# Nanobody replacements at the surface of an E3 ubiquitin ligase

A phenylalanine on a strand of the target was the most distinctive residue of this site, offering an aromatic ring for a binder to gather around. The target was an E3 ubiquitin protein ligase from Pancrustacea, possibly a single domain of it, and the binder was a nanobody of 121 residues. All structures and binding effects here were model predictions, and experiments might show something different.

Target sequence: MEEYQSQIGEAQTLLGEKTAALERENFRLRRVQEEVAALRRRLERAQRMELAGTADEVLQEEVREYKEQLTCPSCKVKKKDAVLTKCFHVFCFDCLRTRYETRQRKCPKCNAAFGANDYHRLYLS

Starting nanobody: QVQLVESGGGLVQAGGSLRLSCAASGYTSGIFQMGWFRQAPGKEREGVAAMLLITDTPLYADSVKGRFTISRDKGKNTVYLQMDSLKPEDTATYYCAAWVVSPRLGDPRHWGQGTQVTVSS

Modelled complex:
């Protein structure tokens, strides 16, 4: 019995290591996908600016950039209204709470681990 | 490359105040957030305060809310940390940090060399 329990422990350790490796590779894939998306947005913006014929169109593009900077980088829908105090990356509260509740307790930007006391609402006026 | 230079650390008695400053130079156009972390011997480095530069929105750890104030000079890449009502547990090396846009690298933090803050009882 002790020999089988030792073998189970070793298998559990190996499974944990491979799961962690897979998580790291998935995180790297998401980072590359974000870079591709960022490059696509820059290309589209350059094409719109090439076609822009007025100062009003240039100003509208600047507003779009500001709105993007204020939007949660995880869901890309809701505004930034929460912070991870371990790394001070900022997201929407729903994204951080959902990650905590589903045990995906890592920062979407830097993969830093966080606990229940590490994410907080920001109240913007 | 981004270079961060902290100043303003020192020795102060409990209840006293210090003001830290951090100046960024070099490649600063990608910086979207600046702030402070601290590390006491034998402890993990922890976040203290940060500022989202686009909106000048301050962010604070719970342990320093109401006692510390982060601010910056508009038009300069310099942030300040005013530390009031200091306690012995605030004793640590304080590091300036700058968050630089890099989606592939996860918008990494760049670090200064640190400045020592010692609060005596």
């Amino acid at each position: 019995m002790e020999e089988y329990q030792s073998q189970i422990g070793e298998a559990q350790t190996l499974l944990g290591e491979k799961t962690a490796a897979l998580e790291r590779e998935n995180f790297r894939l998401r980072r590359v996908q974000e870079e591709v998306a960022a490059l696509r947005r820059r290309l589209e913006r350059a094409q719109r600016m090439e076609l822009a014929g007025t100062a009003d169109e240039v100003l509208q593009e600047e507003v779009r950039e500001y709105k993007e900077q204020l939007t949660c980088p995880s869901c890309k829908v809701k505004k930034k209204d929460a912070v991870l105090t371990k790394c001070f990356h900022v997201f929407c509260f729903d994204c951080l709470r959902t990650r905590y509740e589903t045990r995906q307790r890592k920062c979407p930007k830097c993969n830093a681990a966080f606990g229940a006391n590490d994410y907080h609402r920001l109240y913007l006026s | 490359q981004v270079q961060l230079v902290e100043s303003g650390g020192g020795l102060v008695q409990a209840g006293g105040s210090l003001r830290l400053s951090c100046a960024a130079s070099g490649y600063t156009s990608g910086i979207f957030q600046m702030g402070w972390f601290r590390q006491a011997p034998g402890k993990e480095r922890e976040g203290v305060a940060a500022m989202l530069l686009i909106t000048d929105t301050p962010l604070y750890a719970d342990s320093v809310k109401g006692r510390f104030t982060i601010s910056r000079d508009k038009g300069k890449n310099t942030v300040y940390l005013q530390m009031d009502s200091l306690k012995p547990e605030d004793t640590a090396t304080y590091y300036c940090a700058a968050w630089v846009v890099s989606p592939r690298l996860g918008d990494p933090r760049h670090w200064g060399q640190g400045t020592q803050v010692t609060v005596s009882s």

Residues were numbered sequentially along each chain, without an antibody numbering scheme. In the starting model, the nanobody's Phe37, Ala50, Leu59 and Trp99 surrounded that ring, target Phe88, while its Gln33 hydrogen-bonded to the Phe88 backbone. In CDR2, Ile54 rested against target Tyr66, Gln69 and Leu70. A script chose the replacements, and each candidate was built on and compared with the template, meaning the best design up to that point.

## 1. D107N

D107N was predicted to weaken binding greatly. Asp107, in the nanobody's CDR3, had only grazed target His89 and Lys109, yet with asparagine there the complex could not be modelled reliably. Asparagine keeps nearly the same shape but has no charge, so attraction to the lysine may have mattered more than the light contact suggested. The starting design remained the template.

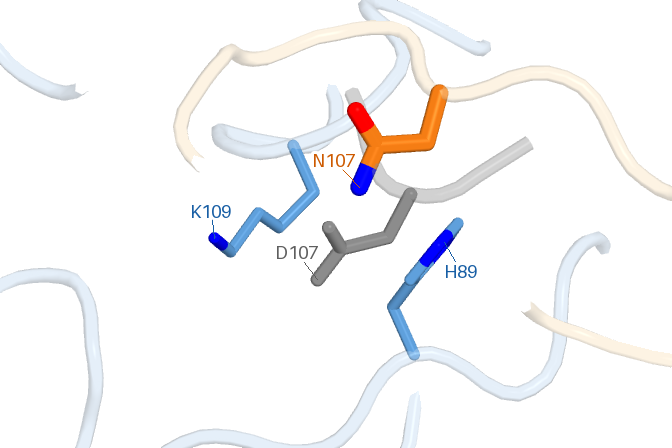
D107N laid onto the earlier pose near target His89 and Lys109, with the old side chain in gray, the new one in orange and target residues in blue. The close-ups each come from a single predicted structure, whose polar contacts are dashed; only those that persist from model to model count as bonds in the text.

## 2. A50M + W99D

Together, A50M and W99D were predicted to strengthen binding. In CDR2, Met50 kept the contact that alanine had made with target Phe88. In CDR3, Trp99 had also leaned on that ring, whereas Asp99 merely brushed target His89. The nanobody's framework Gly47 gained a backbone-to-backbone hydrogen bond with target Lys86.

A long, flexible methionine may have made up for the departed tryptophan, although neither replacement was tested alone. Both entered the template.

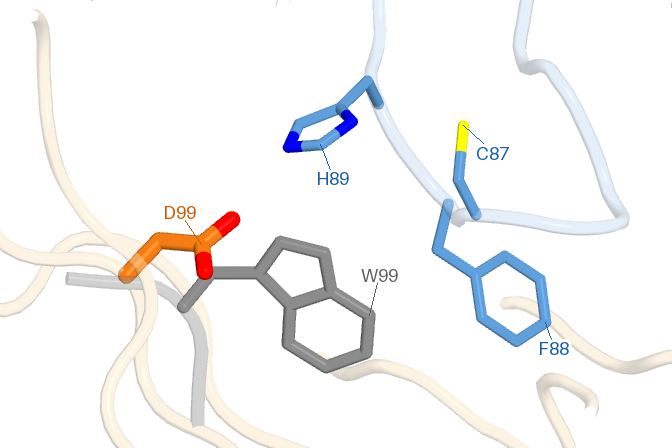
W99D beside target Cys87, Phe88 and His89.

## 3. T57L + G106D

The combination T57L + G106D was predicted to be severely damaging. Thr57 in CDR2 had sat against target Leu124, but leucine made only a glancing contact with target Leu122. Gly106 in CDR3 had been at the edge of target Arg31 and Lys109, and aspartate found no stable partner. Nanobody Leu52 also lost target Val90, and Ile54 lost target Gln69.

The larger side chain at 57 may have displaced CDR2, though the aspartate could equally have been responsible. Neither was kept.

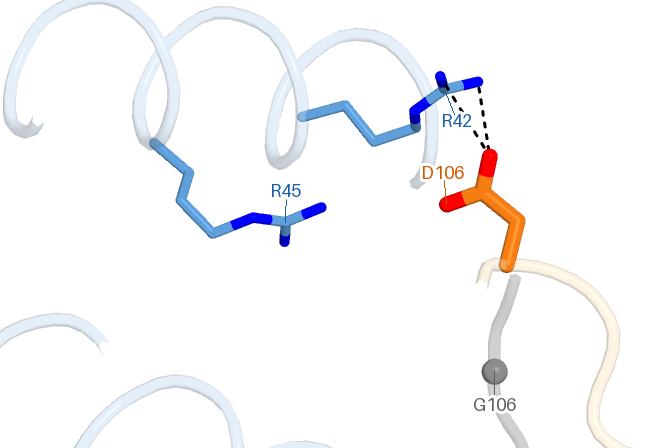
G106D with target Arg42 and Arg45, the old binder laid onto the new pose.

## 4. Q33I

A large weakening of binding was predicted for Q33I. Gln33 in CDR1 had hydrogen-bonded to the backbone of target Phe88, and the isoleucine variant yielded no dependable pose. A hydrocarbon side chain cannot make that bond, which probably helped position the nanobody at the strand. Glutamine stayed.

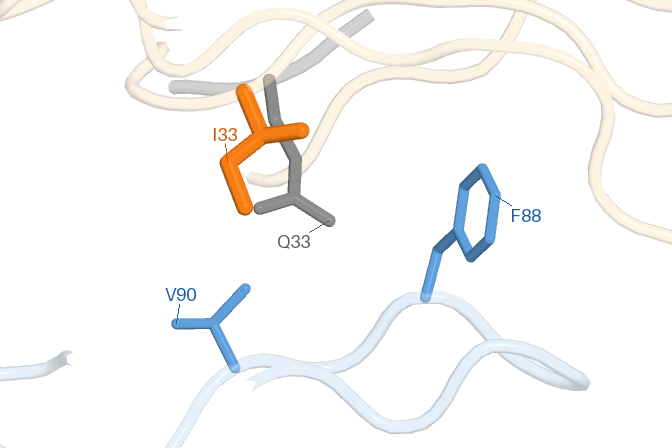
Q33I next to target Phe88 and Val90.

## 5. M50I + R104Y

M50I + R104Y was predicted to weaken binding sharply. Ile50 still met target Phe88, as methionine had. In CDR3, a faint contact between Arg104 and target Glu35 gave way to an equally faint one between Tyr104 and target Arg42. Nanobody Leu59 came away from Phe88, and Leu52 from target Val90.

Isoleucine branches close to the backbone and may have disturbed its CDR2 neighbours, but the effect of removing the arginine could not be separated from this. The template was unchanged.

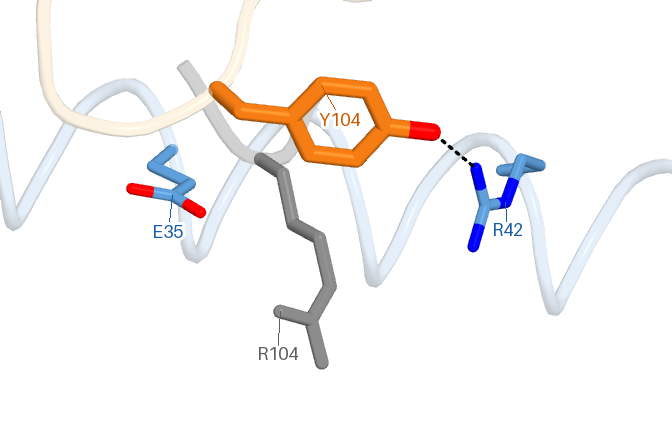
R104Y with target Glu35 and Arg42.

## 6. T55I + P103T

Pairing T55I with P103T was predicted to be highly damaging. Thr55 in CDR2 had skimmed target Leu70, Leu124 and Ser125, while Pro103 in CDR3 had skimmed target Leu39 and Arg42. No trustworthy pose emerged for the variant. Such light contacts did not explain the result, though losing proline's rigidity might have loosened the loop. Both replacements were dropped.

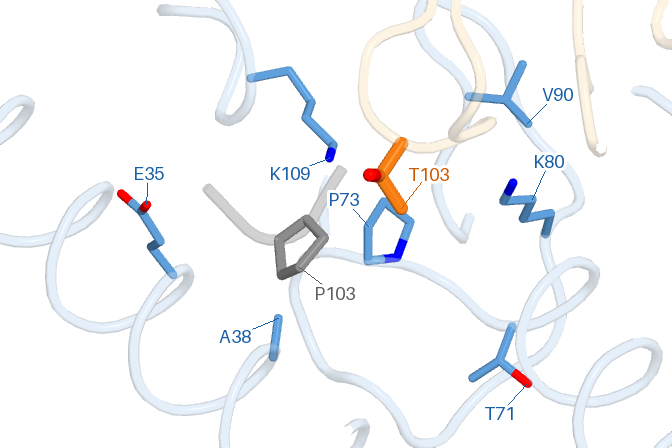
P103T laid onto the earlier pose, with target residues including Glu35, Ala38, Pro73 and Lys80.

## 7. L105G + G106A

The adjacent CDR3 replacements L105G and G106A were predicted to be advantageous. Leu105 had been in marginal contact with target Glu35, and glycine had no persistent partner in this model. Ala106 stayed lightly against target Arg31 and Lys109, just as glycine had.

These contacts did not account for the gain. Shedding a little-used hydrophobic side chain and moving the flexible glycine along by one position may have let the loop settle more favorably. The pair was carried forward.

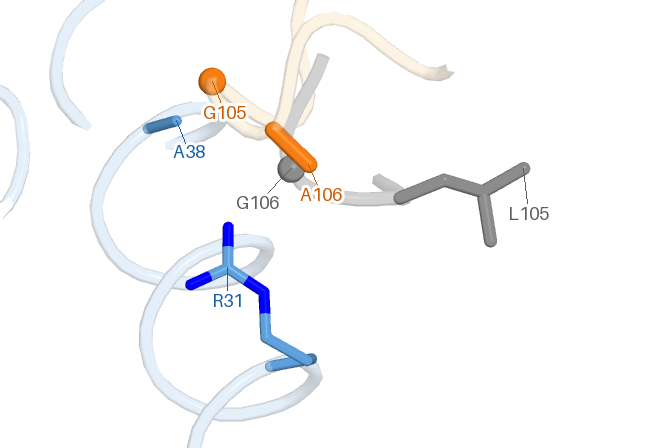
L105G + G106A with target Arg31 and Ala38, the old binder laid onto the new pose.

## 8. M50D

On its own, M50D was predicted to weaken binding drastically. Met50 had lain against target Phe88, and with aspartate the nanobody could not be placed with confidence. Alanine, methionine and isoleucine had all made that contact, so the likely problem was burying a negative charge against a nonpolar ring. Methionine was retained.

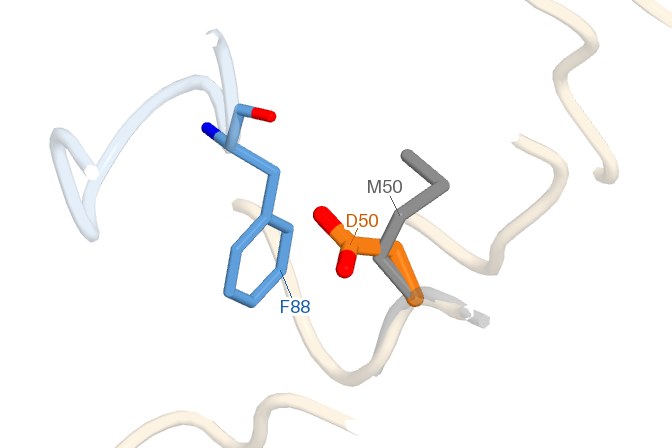
M50D laid onto the earlier pose beside target Phe88.

## 9. S102E

S102E was predicted to strengthen binding. Ser102 in CDR3 had scarcely reached Arg42 on the target's helix. Glutamate lay against target Ala38 and Arg42 and formed a salt bridge with the arginine. Its extra length and negative charge both appeared to suit this basic patch, and because it came alone, the gain could be assigned to it. This candidate became the template.

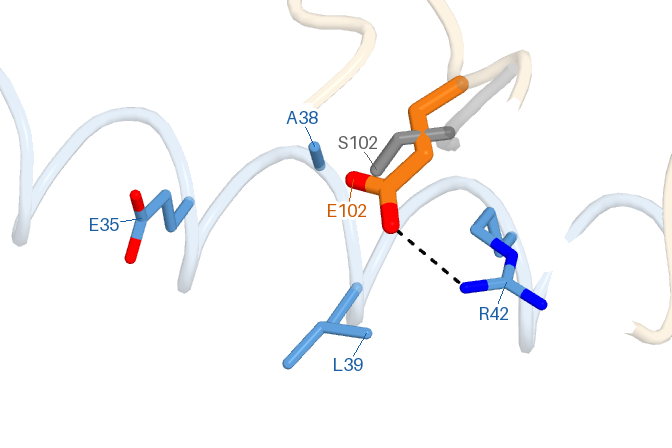
S102E with target Glu35, Ala38, Leu39 and Arg42, the old binder laid onto the new pose.

## 10. T28E + E102L

For T28E + E102L, the prediction was a steep loss of binding strength. Thr28 in CDR1 had hydrogen-bonded to target Arg42, but Glu28 held no lasting contact. Leu102 still touched Arg42, while losing the salt bridge and the contact with target Ala38. Nanobody Pro103 gained a contact with target Arg45.

Arg42 was thus deprived of its polar partners in CDR1 and CDR3, a plausible cause of the decline, and an acid at 28 did not stand in for the one at 102. The candidate was discarded.

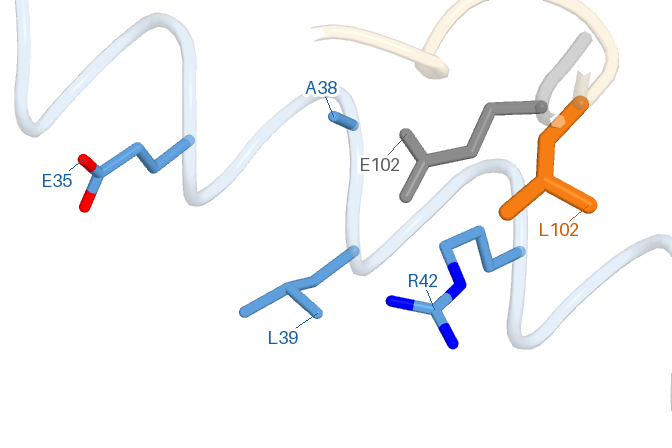
E102L among target Glu35, Ala38, Leu39 and Arg42.

## 11. S29A

S29A was predicted to be damaging. Ser29 in CDR1 had only brushed target Arg42, and alanine made no regular contact. The larger changes lay elsewhere: nanobody Thr28 lost its hydrogen bond to Arg42, Phe32 left target Lys80, and Val101 left target Gln69, although Arg104 gained target Glu35. The serine hydroxyl may have helped hold CDR1 in shape for its neighbours. Serine stayed.

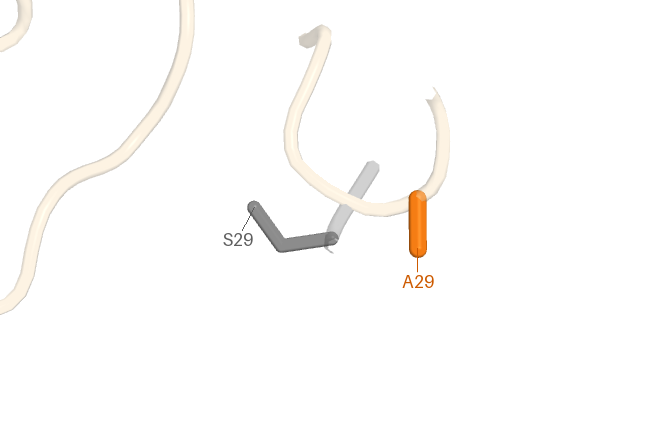
S29A with the old binder laid onto the new pose and no target residue close enough to be drawn.

## 12. T28D + D99S

Binding was predicted to weaken greatly with T28D + D99S. The replacements removed the threonine that hydrogen-bonded to target Arg42 and the CDR3 aspartate that grazed target His89, and no credible pose resulted. An acid at 28 had again brought no evident benefit despite the nearby arginine, but the loss of Asp99 could also have been the cause. Neither replacement was adopted.

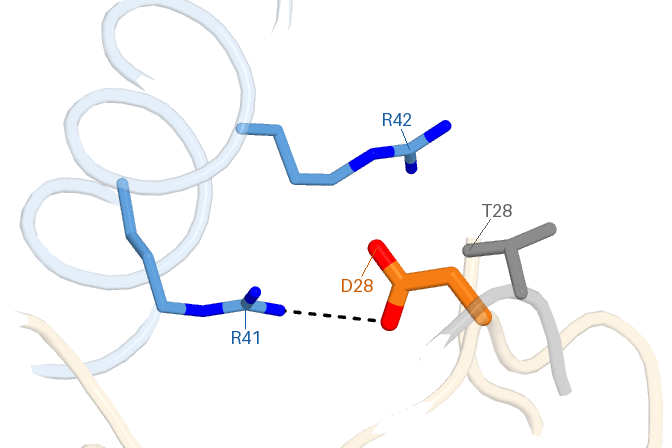
T28D near target Arg41 and Arg42.

## 13. F32L

The model predicted that F32L would weaken binding. Phe32 in CDR1 had spanned target Lys80 and Val90, whereas leucine turned to target Gln69. Nanobody Leu52 picked up Val90, but Val101 lost Gln69, Thr28 lost its hydrogen bond to target Arg42, and Glu102 no longer packed against that arginine. The broad aromatic ring seemed to support an arrangement of loops that the smaller leucine could not. Phenylalanine was kept.

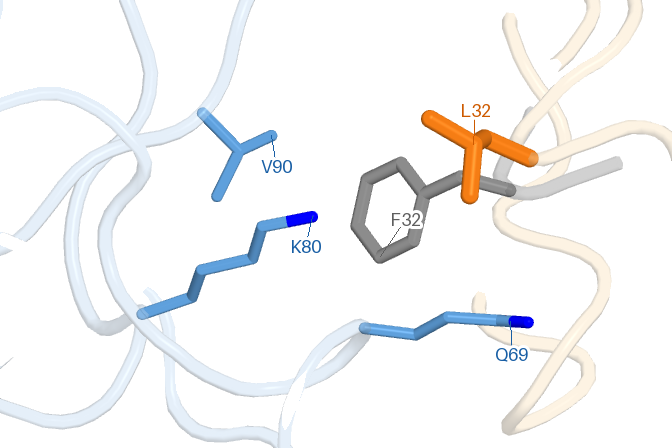
F32L with target Gln69, Lys80 and Val90.

## 14. G105M + D107W

G105M + D107W was predicted to be very damaging. In the current template, the backbone of Gly105 hydrogen-bonded to target Lys109, while Met105 instead rested on target Ala38. Asp107 had lain at the fringe of target Lys80 and Lys109, and tryptophan found no consistent contact. CDR3 also lost the Glu102 salt bridge with target Arg42, the Pro103 contact with target Arg41, and the backbone hydrogen bond linking Arg104 with target Glu68.

The added bulk probably rearranged the loop, and, as in candidate 1, the negative charge at 107 was gone. The template stood.

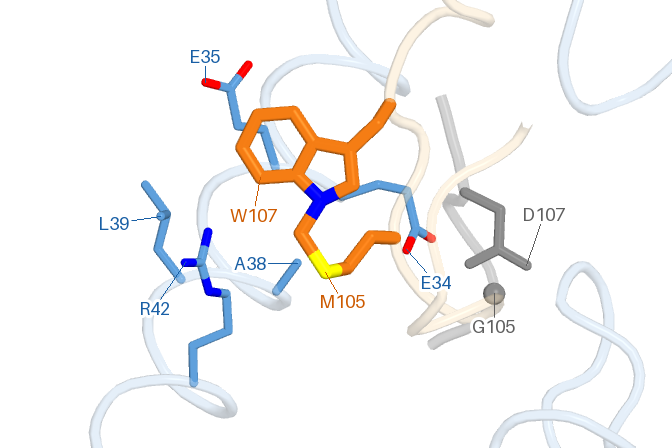
G105M + D107W with target Glu34, Glu35, Ala38, Leu39 and Arg42, the old binder laid onto the new pose.

## 15. T28R + Q33I

The CDR1 pair T28R + Q33I was predicted to weaken binding. Arg28 put a positive charge close to target Arg42, where threonine had offered a hydrogen bond. Ile33 just reached target Phe88, without glutamine's bond to its backbone. Nanobody Glu102 stopped packing on Arg42, Pro103 left target Arg41, and Arg104 lost its backbone hydrogen bond with target Glu68.

Charge repulsion and the missing bonds could all have contributed. The setback was smaller than for Q33I alone, but the template had changed since then, so this did not show a rescue by arginine. The pair was not kept.

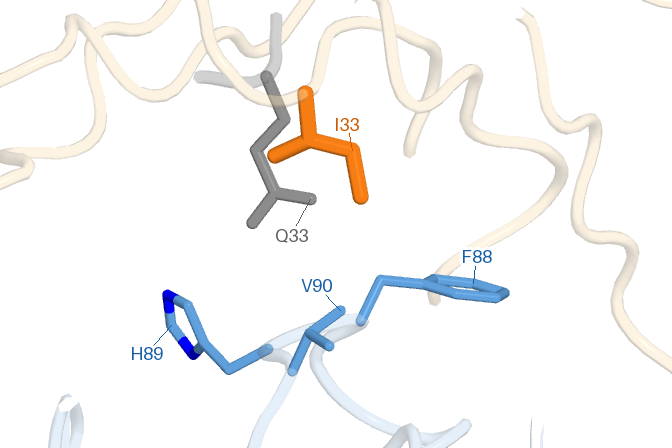
Q33I with target Phe88, His89 and Val90.

## The best design and what the target favored

Candidate 9 was the best overall, carrying A50M, W99D, S102E, L105G and G106A. It was predicted to bind far more strongly than the starting nanobody, and its interface was modelled with confidence.

Final nanobody: QVQLVESGGGLVQAGGSLRLSCAASGYTSGIFQMGWFRQAPGKEREGVAMMLLITDTPLYADSVKGRFTISRDKGKNTVYLQMDSLKPEDTATYYCAADVVEPRGADPRHWGQGTQVTVSS

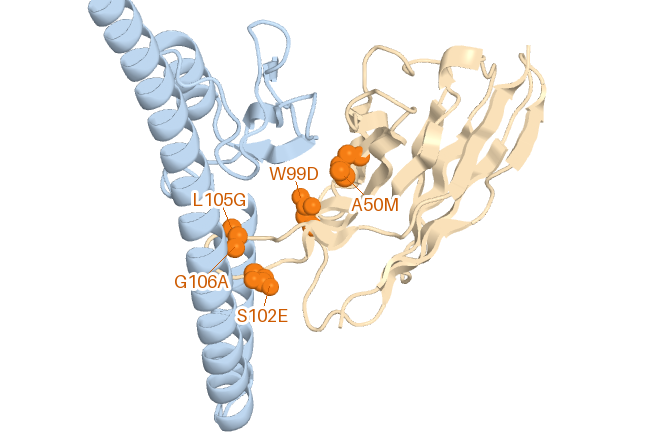
The final complex, with the target in pale blue, the binder in pale orange and the side chains that differ from the start as orange spheres.

Around target Phe88, the predictions favored nonpolar side chains, supplied by nanobody Phe37, Met50 and Leu59, with Gln33 bonding to the target backbone. Nanobody Gly47 and Arg109 added hydrogen bonds to target Lys86, Cys87 and His89. Nearby, the aromatic Phe32 covered target Lys80 and Val90. In CDR2, Ile54 sat on the helix at target Tyr66, Gln69 and Leu70, while Leu52 and Thr57 met target Leu124.

At target Arg42, the predictions favored a glutamate at nanobody position 102 and a neutral hydroxyl at 28, with Ser29 beside it. Near target Lys109, they favored the small Gly105 and Ala106, whose backbones hydrogen-bonded to the lysine, and a negative charge at 107.

The clearest changes to avoid, each predicted to be damaging alone, were an acid at 50, isoleucine at 33, leucine at 32, alanine at 29 and asparagine at 107. Charged residues at 28, bulkier residues at 105 to 107 and the replacements at 55, 57, 103 and 104 also fared poorly, but were tested only in pairs.